# Fitting a nanobody to an Rrf2 family regulator

An asparagine on a helix, flanked by hydrophobic side chains, marks this site on an Rrf2 family transcriptional regulator from Vibrio fluvialis. The binder is a 118-residue nanobody, numbered sequentially along its chain rather than by an antibody scheme. Every structure and outcome here is a computational prediction, not a measurement.

Target sequence: MDKRLCLAISILLEIASRGPDGKPATTQELANDLGASKTVTENILILLSRNGFIRARRAIGYQMATSPELITVHQVNKTVSSSNKKPFKSNVWAERIRSEEMTTTLYDLLTEMKYEEIVQ

Starting nanobody: QVQLQESGGGLVQPGGSLRLSCAASGSLFDFDFVGWYRQVPGKERELVATISSDGDTFFADSARGRFTISRGNAKNTVYLQMNNLKPEDTAVYYCWSLEDDDDFDETWGQGTQVTVSS

That asparagine is the target's Asn43. At the start, it forms hydrogen bonds with the binder's Tyr37 and Thr50, while the binder's Phe33 and Trp96 pack against it. Nearby, the target presents hydrophobic Val40, Ile46 and Leu47, along with positively charged Lys3, Arg4, Lys38, Arg50 and Lys85.

Each variant makes one mutation in the working design, the best sequence so far, and is compared with it.

## 1. Phe33Gly

The binder's Phe33, in CDR1, rests against the target's Asn43 and Leu47. Glycine removes its side chain entirely.

The variant scores below the working design and is dropped. No reliable binding pose emerges, so there are no new contacts to read. Losing the ring probably leaves a gap over the target helix, and glycine may also loosen the loop.

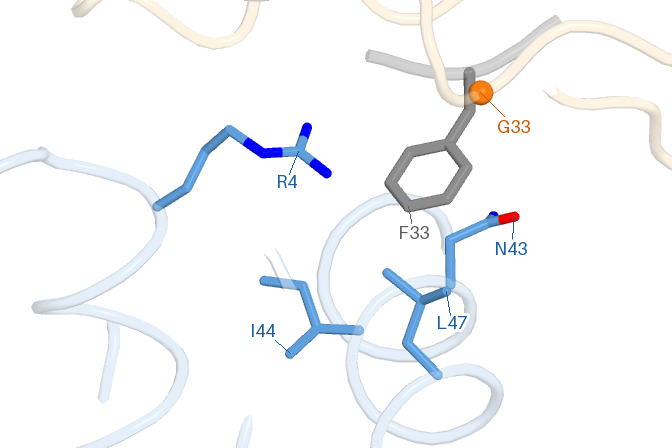
Phe33Gly near the target's Arg4, Asn43, Ile44 and Leu47, with the old side chain in gray, the new residue in orange and target residues in blue. These views use one predicted model apiece and draw its polar contacts as dashes; a bond that most other predictions lack is treated as absent in the text.

## 2. Ser53Gln

In CDR2, Ser53 only grazes the target's Ser82. Glutamine offers a longer polar side chain.

The score is essentially unchanged, and serine stays. Gln53 finds no consistent partner on the target, which suggests that the extra length reaches mostly into solvent.

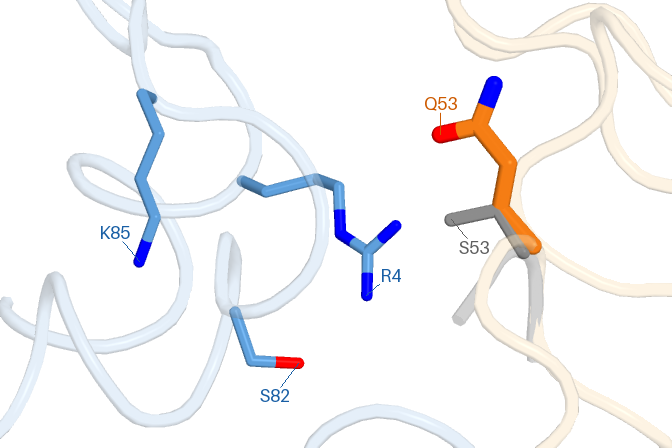
Ser53Gln with the target's Arg4, Ser82 and Lys85.

## 3. Thr50Ala

Thr50, also in CDR2, forms a hydrogen bond with the target's Asn43. Alanine lacks both its hydroxyl and its branching.

This variant scores far below the working design and is discarded. Its placement on the target is uncertain. A small polar group may suit the space beside the asparagine's amide, although this mutation cannot separate the hydrogen bond from effects on local shape.

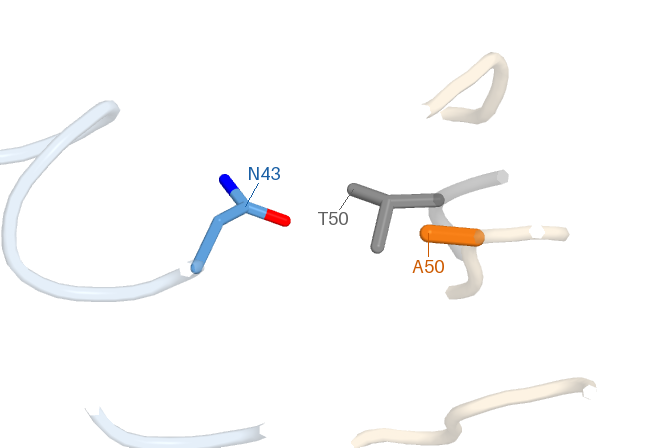
Thr50Ala beside the target's Asn43.

## 4. Phe29Ser

CDR1's Phe29 makes only glancing contact with the target's Asn84. Serine replaces its large ring with a small polar group.

The two designs score about level, so phenylalanine remains. Ser29 brushes Asn84 just as lightly, implying that the ring contributes little to the modelled interface.

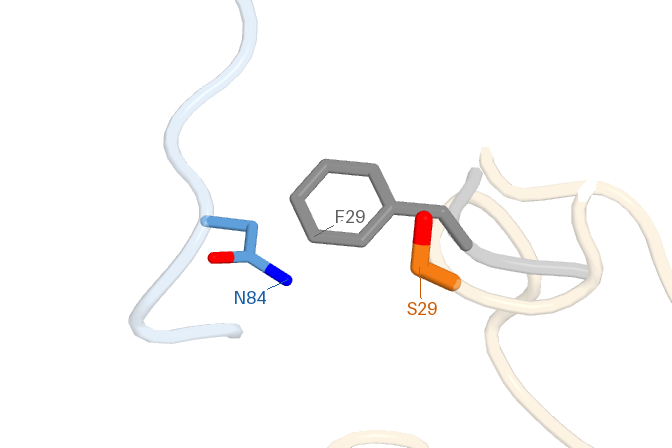
Phe29Ser near the target's Asn84.

## 5. Asp54Asn

Asp54 in CDR2 lies against the target's Ser82. Asparagine keeps its approximate shape but removes the negative charge.

The mutation makes no real difference to the score and is not kept. Asn54 has no persistent contact with the target, so both the charge and the touch on Ser82 appear dispensable.

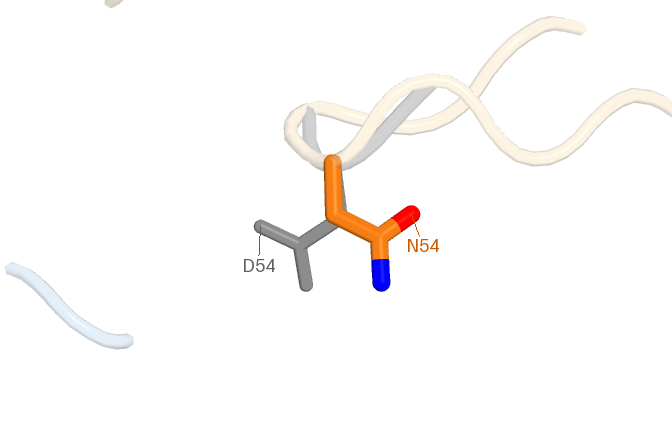
Asp54Asn, with the old binder laid onto the new pose and no target residue close enough to draw.

## 6. Phe104Gly

In CDR3, Phe104 packs against the target's Lys3, Leu7 and Val40. Glycine strips away the whole ring.

The variant scores on a par with the working design, which stays in place. Gly104 hardly reaches Lys3, but the binder's neighbouring Asp103 gains a backbone hydrogen bond to that lysine. A more flexible loop may compensate for the lost packing, or the ring may have been an imperfect fit.

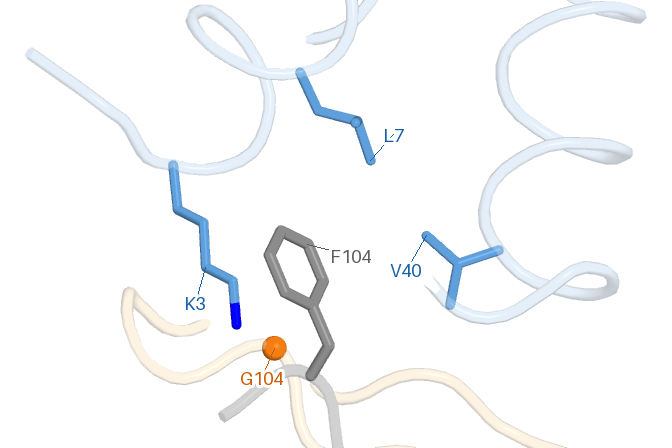
Phe104Gly with the target's Lys3, Leu7 and Val40.

## 7. Phe58Glu

Phe58 in CDR2 leans on the target's Ile46 and Arg50. Glutamate trades its aromatic surface for a negative charge.

The resulting score falls below that of the working design, and Phe58 is retained. The prediction settles on no trustworthy pose. Glutamate could in principle pair with the arginine, but it is probably a poor substitute for a ring that covers isoleucine as well.

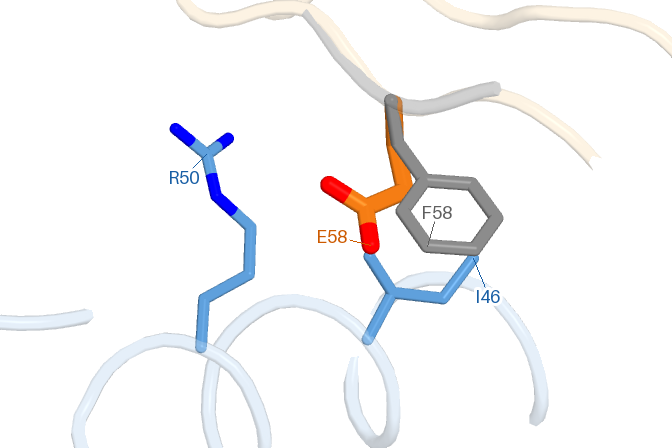
Phe58Glu by the target's Ile46 and Arg50, with the variant laid onto the earlier design's pose.

## 8. Thr50Ser

The binder's Thr50, hydrogen-bonded to the target's Asn43, now becomes serine, which keeps the hydroxyl and omits the methyl group.

The score holds steady, and the working design keeps threonine. Ser50 preserves the hydrogen bond, while the binder's Asp102 comes to rest against the target's Lys3. Set beside the alanine variant, this suggests that the hydroxyl matters more than the methyl.

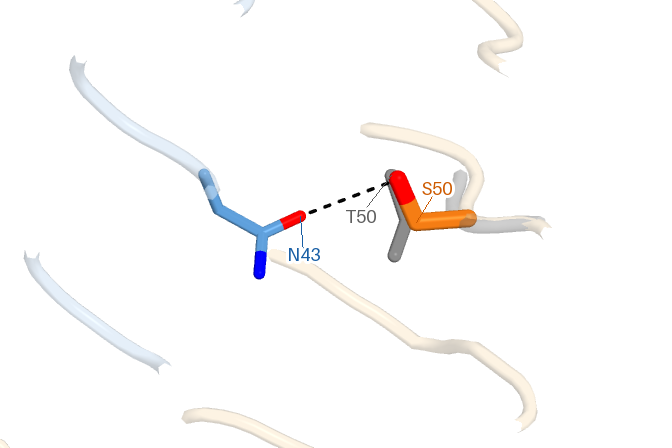
Thr50Ser beside the target's Asn43.

## 9. Phe104Leu

Leucine, smaller and more pliable, replaces the CDR3 phenylalanine that sits against the target's Lys3, Leu7 and Val40.

This variant scores above the working design and takes its place. Leu104 keeps those contacts and adds the target's Arg4. Elsewhere, the binder's Asp32 gains a hydrogen bond to the target's Ser82, the binder's Thr50 loses its bond to Asn43, and the binder's Asp102 approaches the target's similarly charged Asp2.

Since glycine was neutral here, bulk alone is unlikely to be the explanation. Leucine may simply fit better among the target's aliphatic surfaces, including the hydrocarbon stems of lysine and arginine.

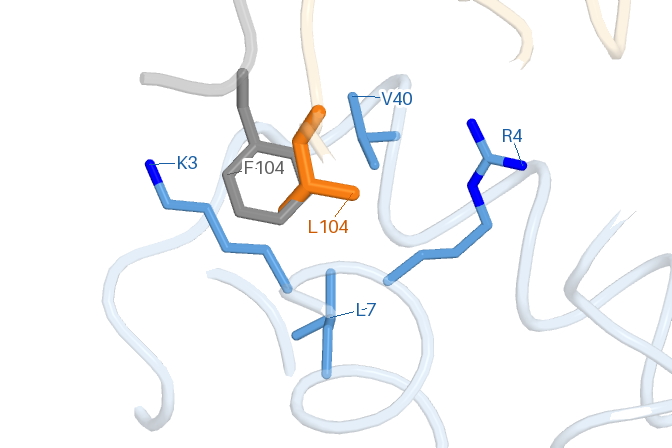
Phe104Leu with the target's Lys3, Arg4, Leu7 and Val40.

## 10. Phe33Leu

The same exchange is made in CDR1, where Phe33 covers the target's Asn43 and Leu47.

The variant scores much the same as the working design and is set aside. Leu33 still packs on Asn43 but no longer on Leu47, and the binder's Asp100 picks up contact with the target's Ser82. With glycine scoring lower and leucine level, this position seems to need hydrophobic bulk, though not necessarily a ring.

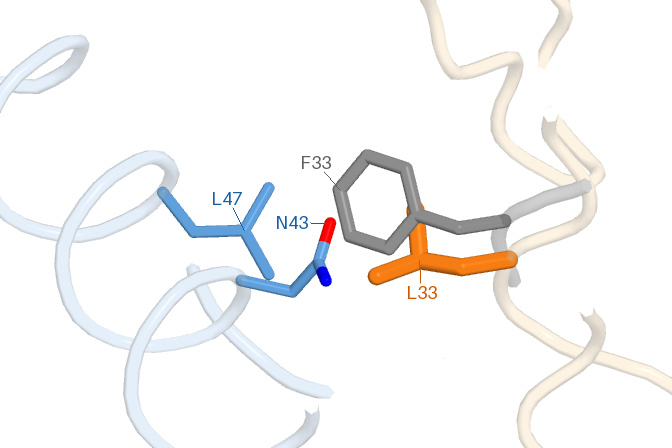
Phe33Leu against the target's Asn43 and Leu47.

## 11. Leu98Arg

Leu98 in CDR3 makes a hydrophobic contact with the target's Val40. Arginine is longer and positively charged.

The score lands far below the working design's, so leucine stays. No dependable pose is found. A plausible reason is that arginine pushes a charge against a nonpolar surface, in a region where the target's Arg4 already carries the same charge.

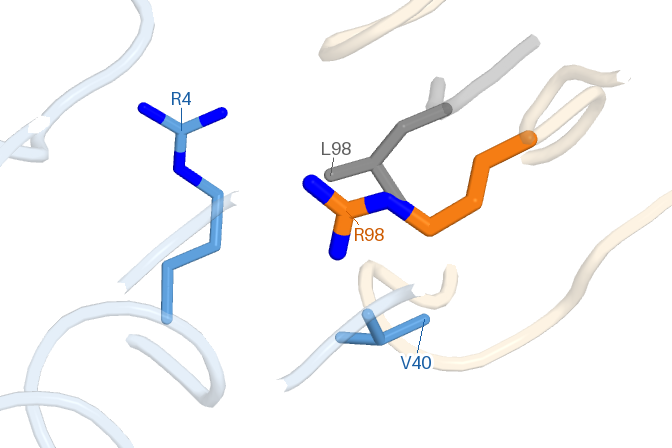
Leu98Arg near the target's Arg4 and Val40.

## 12. Ser52Val

Ser52 in CDR2 has no lasting contact with the target. Valine introduces a nonpolar side chain that branches close to the backbone.

Scoring above its parent, the variant becomes the working design. Val52 itself only skims the target's Leu47. However, the binder's Thr50 regains its hydrogen bond to Asn43 and the binder's Trp96 now packs on Val40, while Asp32 loses its bond to the target's Ser82. Such a light direct contact hardly explains the gain, so the branched side chain may be helping to seat CDR2.

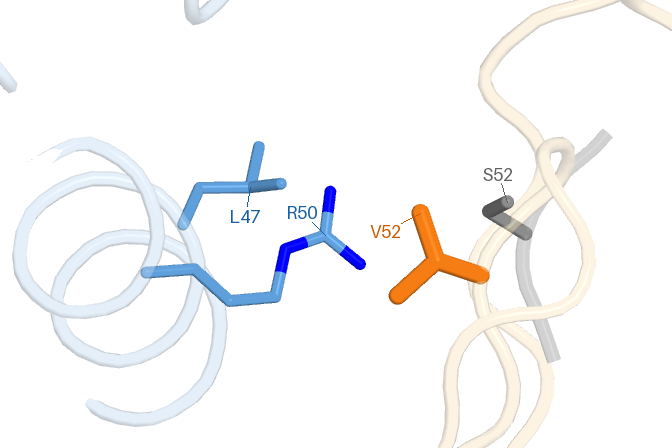
Ser52Val near the target's Leu47 and Arg50.

## 13. Asp102Trp

CDR3's Asp102 lightly touches the target's Lys3. Tryptophan replaces its charge with a broad aromatic surface.

The score barely moves, and the mutation is not carried forward. Trp102 packs against the target's Met1 and Asp2, while the binder's Glu106 loses a hydrogen bond to the target's Thr39. Chain ends are often mobile, so covering this one may offer little.

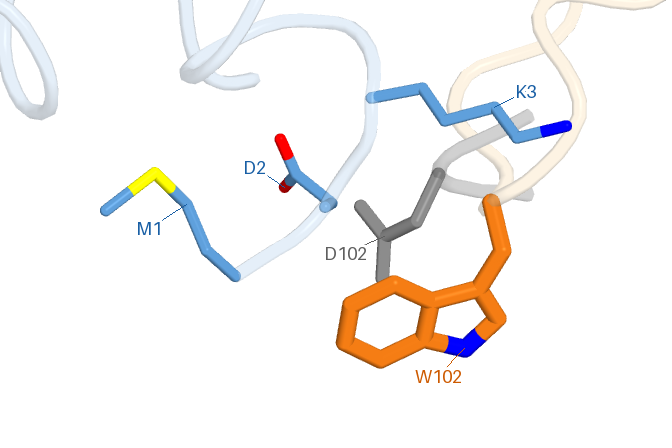
Asp102Trp by the target's Met1, Asp2 and Lys3, with the old binder laid onto the new pose.

## 14. Thr50Ser with Val52 and Leu104 present

Serine is tried again at the binder's position 50, where threonine is once more hydrogen-bonded to the target's Asn43.

The variant scores level with the working design, and Thr50 remains. This time Ser50 makes only faint contact with Asn43. A steady hydrogen bond therefore seems unnecessary, and the contacts alone do not explain why alanine fared so much worse than serine.

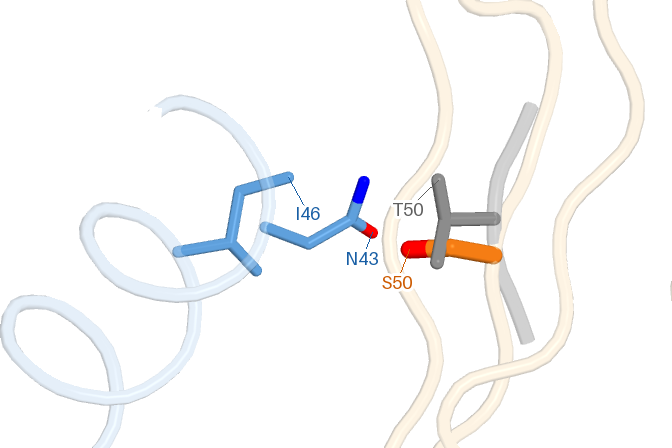
Thr50Ser with the target's Asn43 and Ile46.

## 15. Val52Thr

The binder's Val52 sits at the edge of contact with the target's Leu47. Threonine has nearly the same shape, with a hydroxyl in place of one methyl.

The scores are about even, so valine is kept. Thr52 grazes Leu47 in the same way. The binder's Asp32 bonds to Ser82 again and its Asp100 packs on Lys85, while its Glu106 loses the bond to Thr39. Because threonine matches valine and valine outscores serine, branching looks more important here than hydrophobicity.

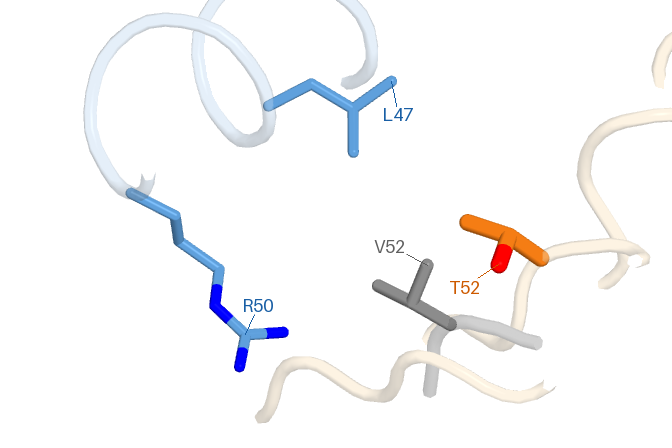
Val52Thr near the target's Leu47 and Arg50.

## 16. Asp32Phe

Asp32 in CDR1 forms salt bridges with the target's Arg4 and Lys85 in the starting model, but has no stable target contact in the working design. Phenylalanine swaps its charge for a ring.

The variant scores far above the working design and replaces it. Phe32 packs against the target's Arg4, Leu47, Val80, Ser81 and Ser82. In CDR3, Asp101 gains a backbone hydrogen bond to the target's Arg4 and Asp102 pairs backbone to backbone with Lys3, although Glu106 loses its bond to Thr39.

The ring probably fills a partly hydrophobic recess between separate stretches of the target chain. Aspartate, which is costly to remove from water, would suit such a recess poorly despite the positive charges nearby.

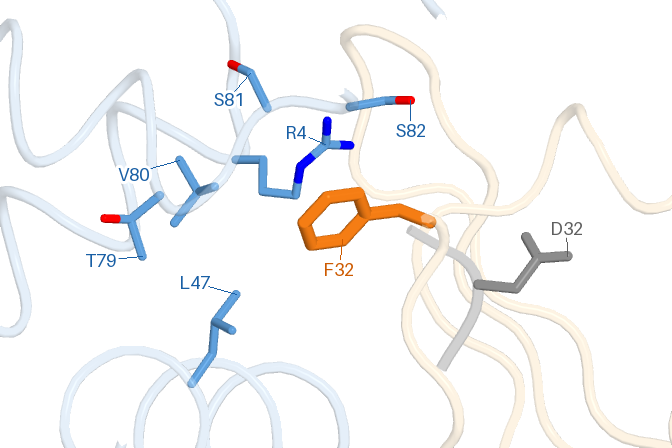
Asp32Phe among the target's Arg4, Leu47, Thr79, Val80, Ser81 and Ser82.

## 17. Asp56Glu

CDR2's Asp56 forms a salt bridge with the target's Arg50. Glutamate extends the acidic side chain by one carbon.

The score shows no appreciable change, and aspartate stays. Glu56 makes the same salt bridge, presumably because the flexible arginine can accommodate either length.

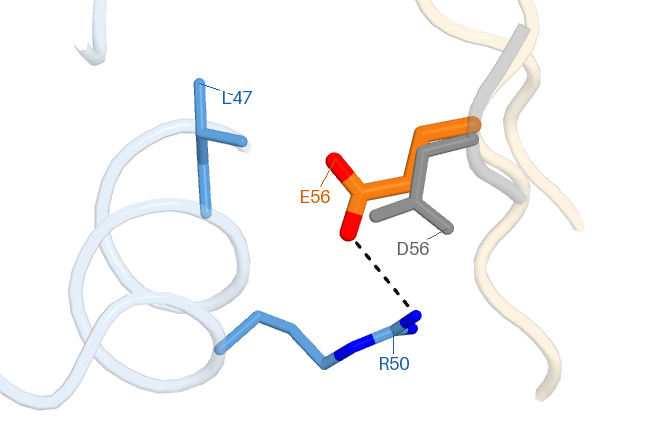
Asp56Glu with the target's Leu47 and Arg50.

## What this target wants from a binder

The best design overall carries Phe104Leu, Ser52Val and Asp32Phe. It scores far above the starting nanobody, and its interface is predicted with confidence.

Final nanobody: QVQLQESGGGLVQPGGSLRLSCAASGSLFDFFFVGWYRQVPGKERELVATIVSDGDTFFADSARGRFTISRGNAKNTVYLQMNNLKPEDTAVYYCWSLEDDDDLDETWGQGTQVTVSS

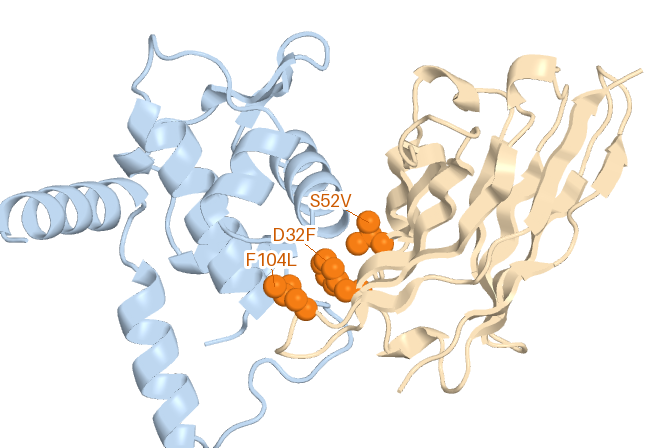
The final complex, with the target in pale blue, the binder in pale orange and side chains that differ from the start as orange spheres.

The predictions favor hydrophobic cover around the target's Asn43. On the binder, that means phenylalanine at 32 between the target's Arg4, Leu47 and Val80, phenylalanine or leucine at 33, Phe58 over the target's Ile46, and Leu98 against its Val40. At binder position 104, leucine is preferred to phenylalanine and ends up against the target's Lys3 and Arg4. CDR2 suits a small hydroxyl-bearing residue at 50 and a branched valine or threonine at 52, while either acid at 56 pairs with the target's Arg50.

Other modelled contacts are never tested by mutation. The binder's Tyr37 bonds to the target's Glu42 and Asn43, its Trp96 and Trp108 cover Thr39, its Glu44 pairs with Lys38, and its Asp100 pairs with Arg4.

The predictions argue against glycine at binder position 33, alanine at 50, and charges such as Glu58 or Arg98 on hydrophobic patches, while the mutations tried at 29, 53, 54 and 102 change little. Although this site is rich in positive charge, the largest predicted gain comes from replacing an unpaired acid with a ring that fits.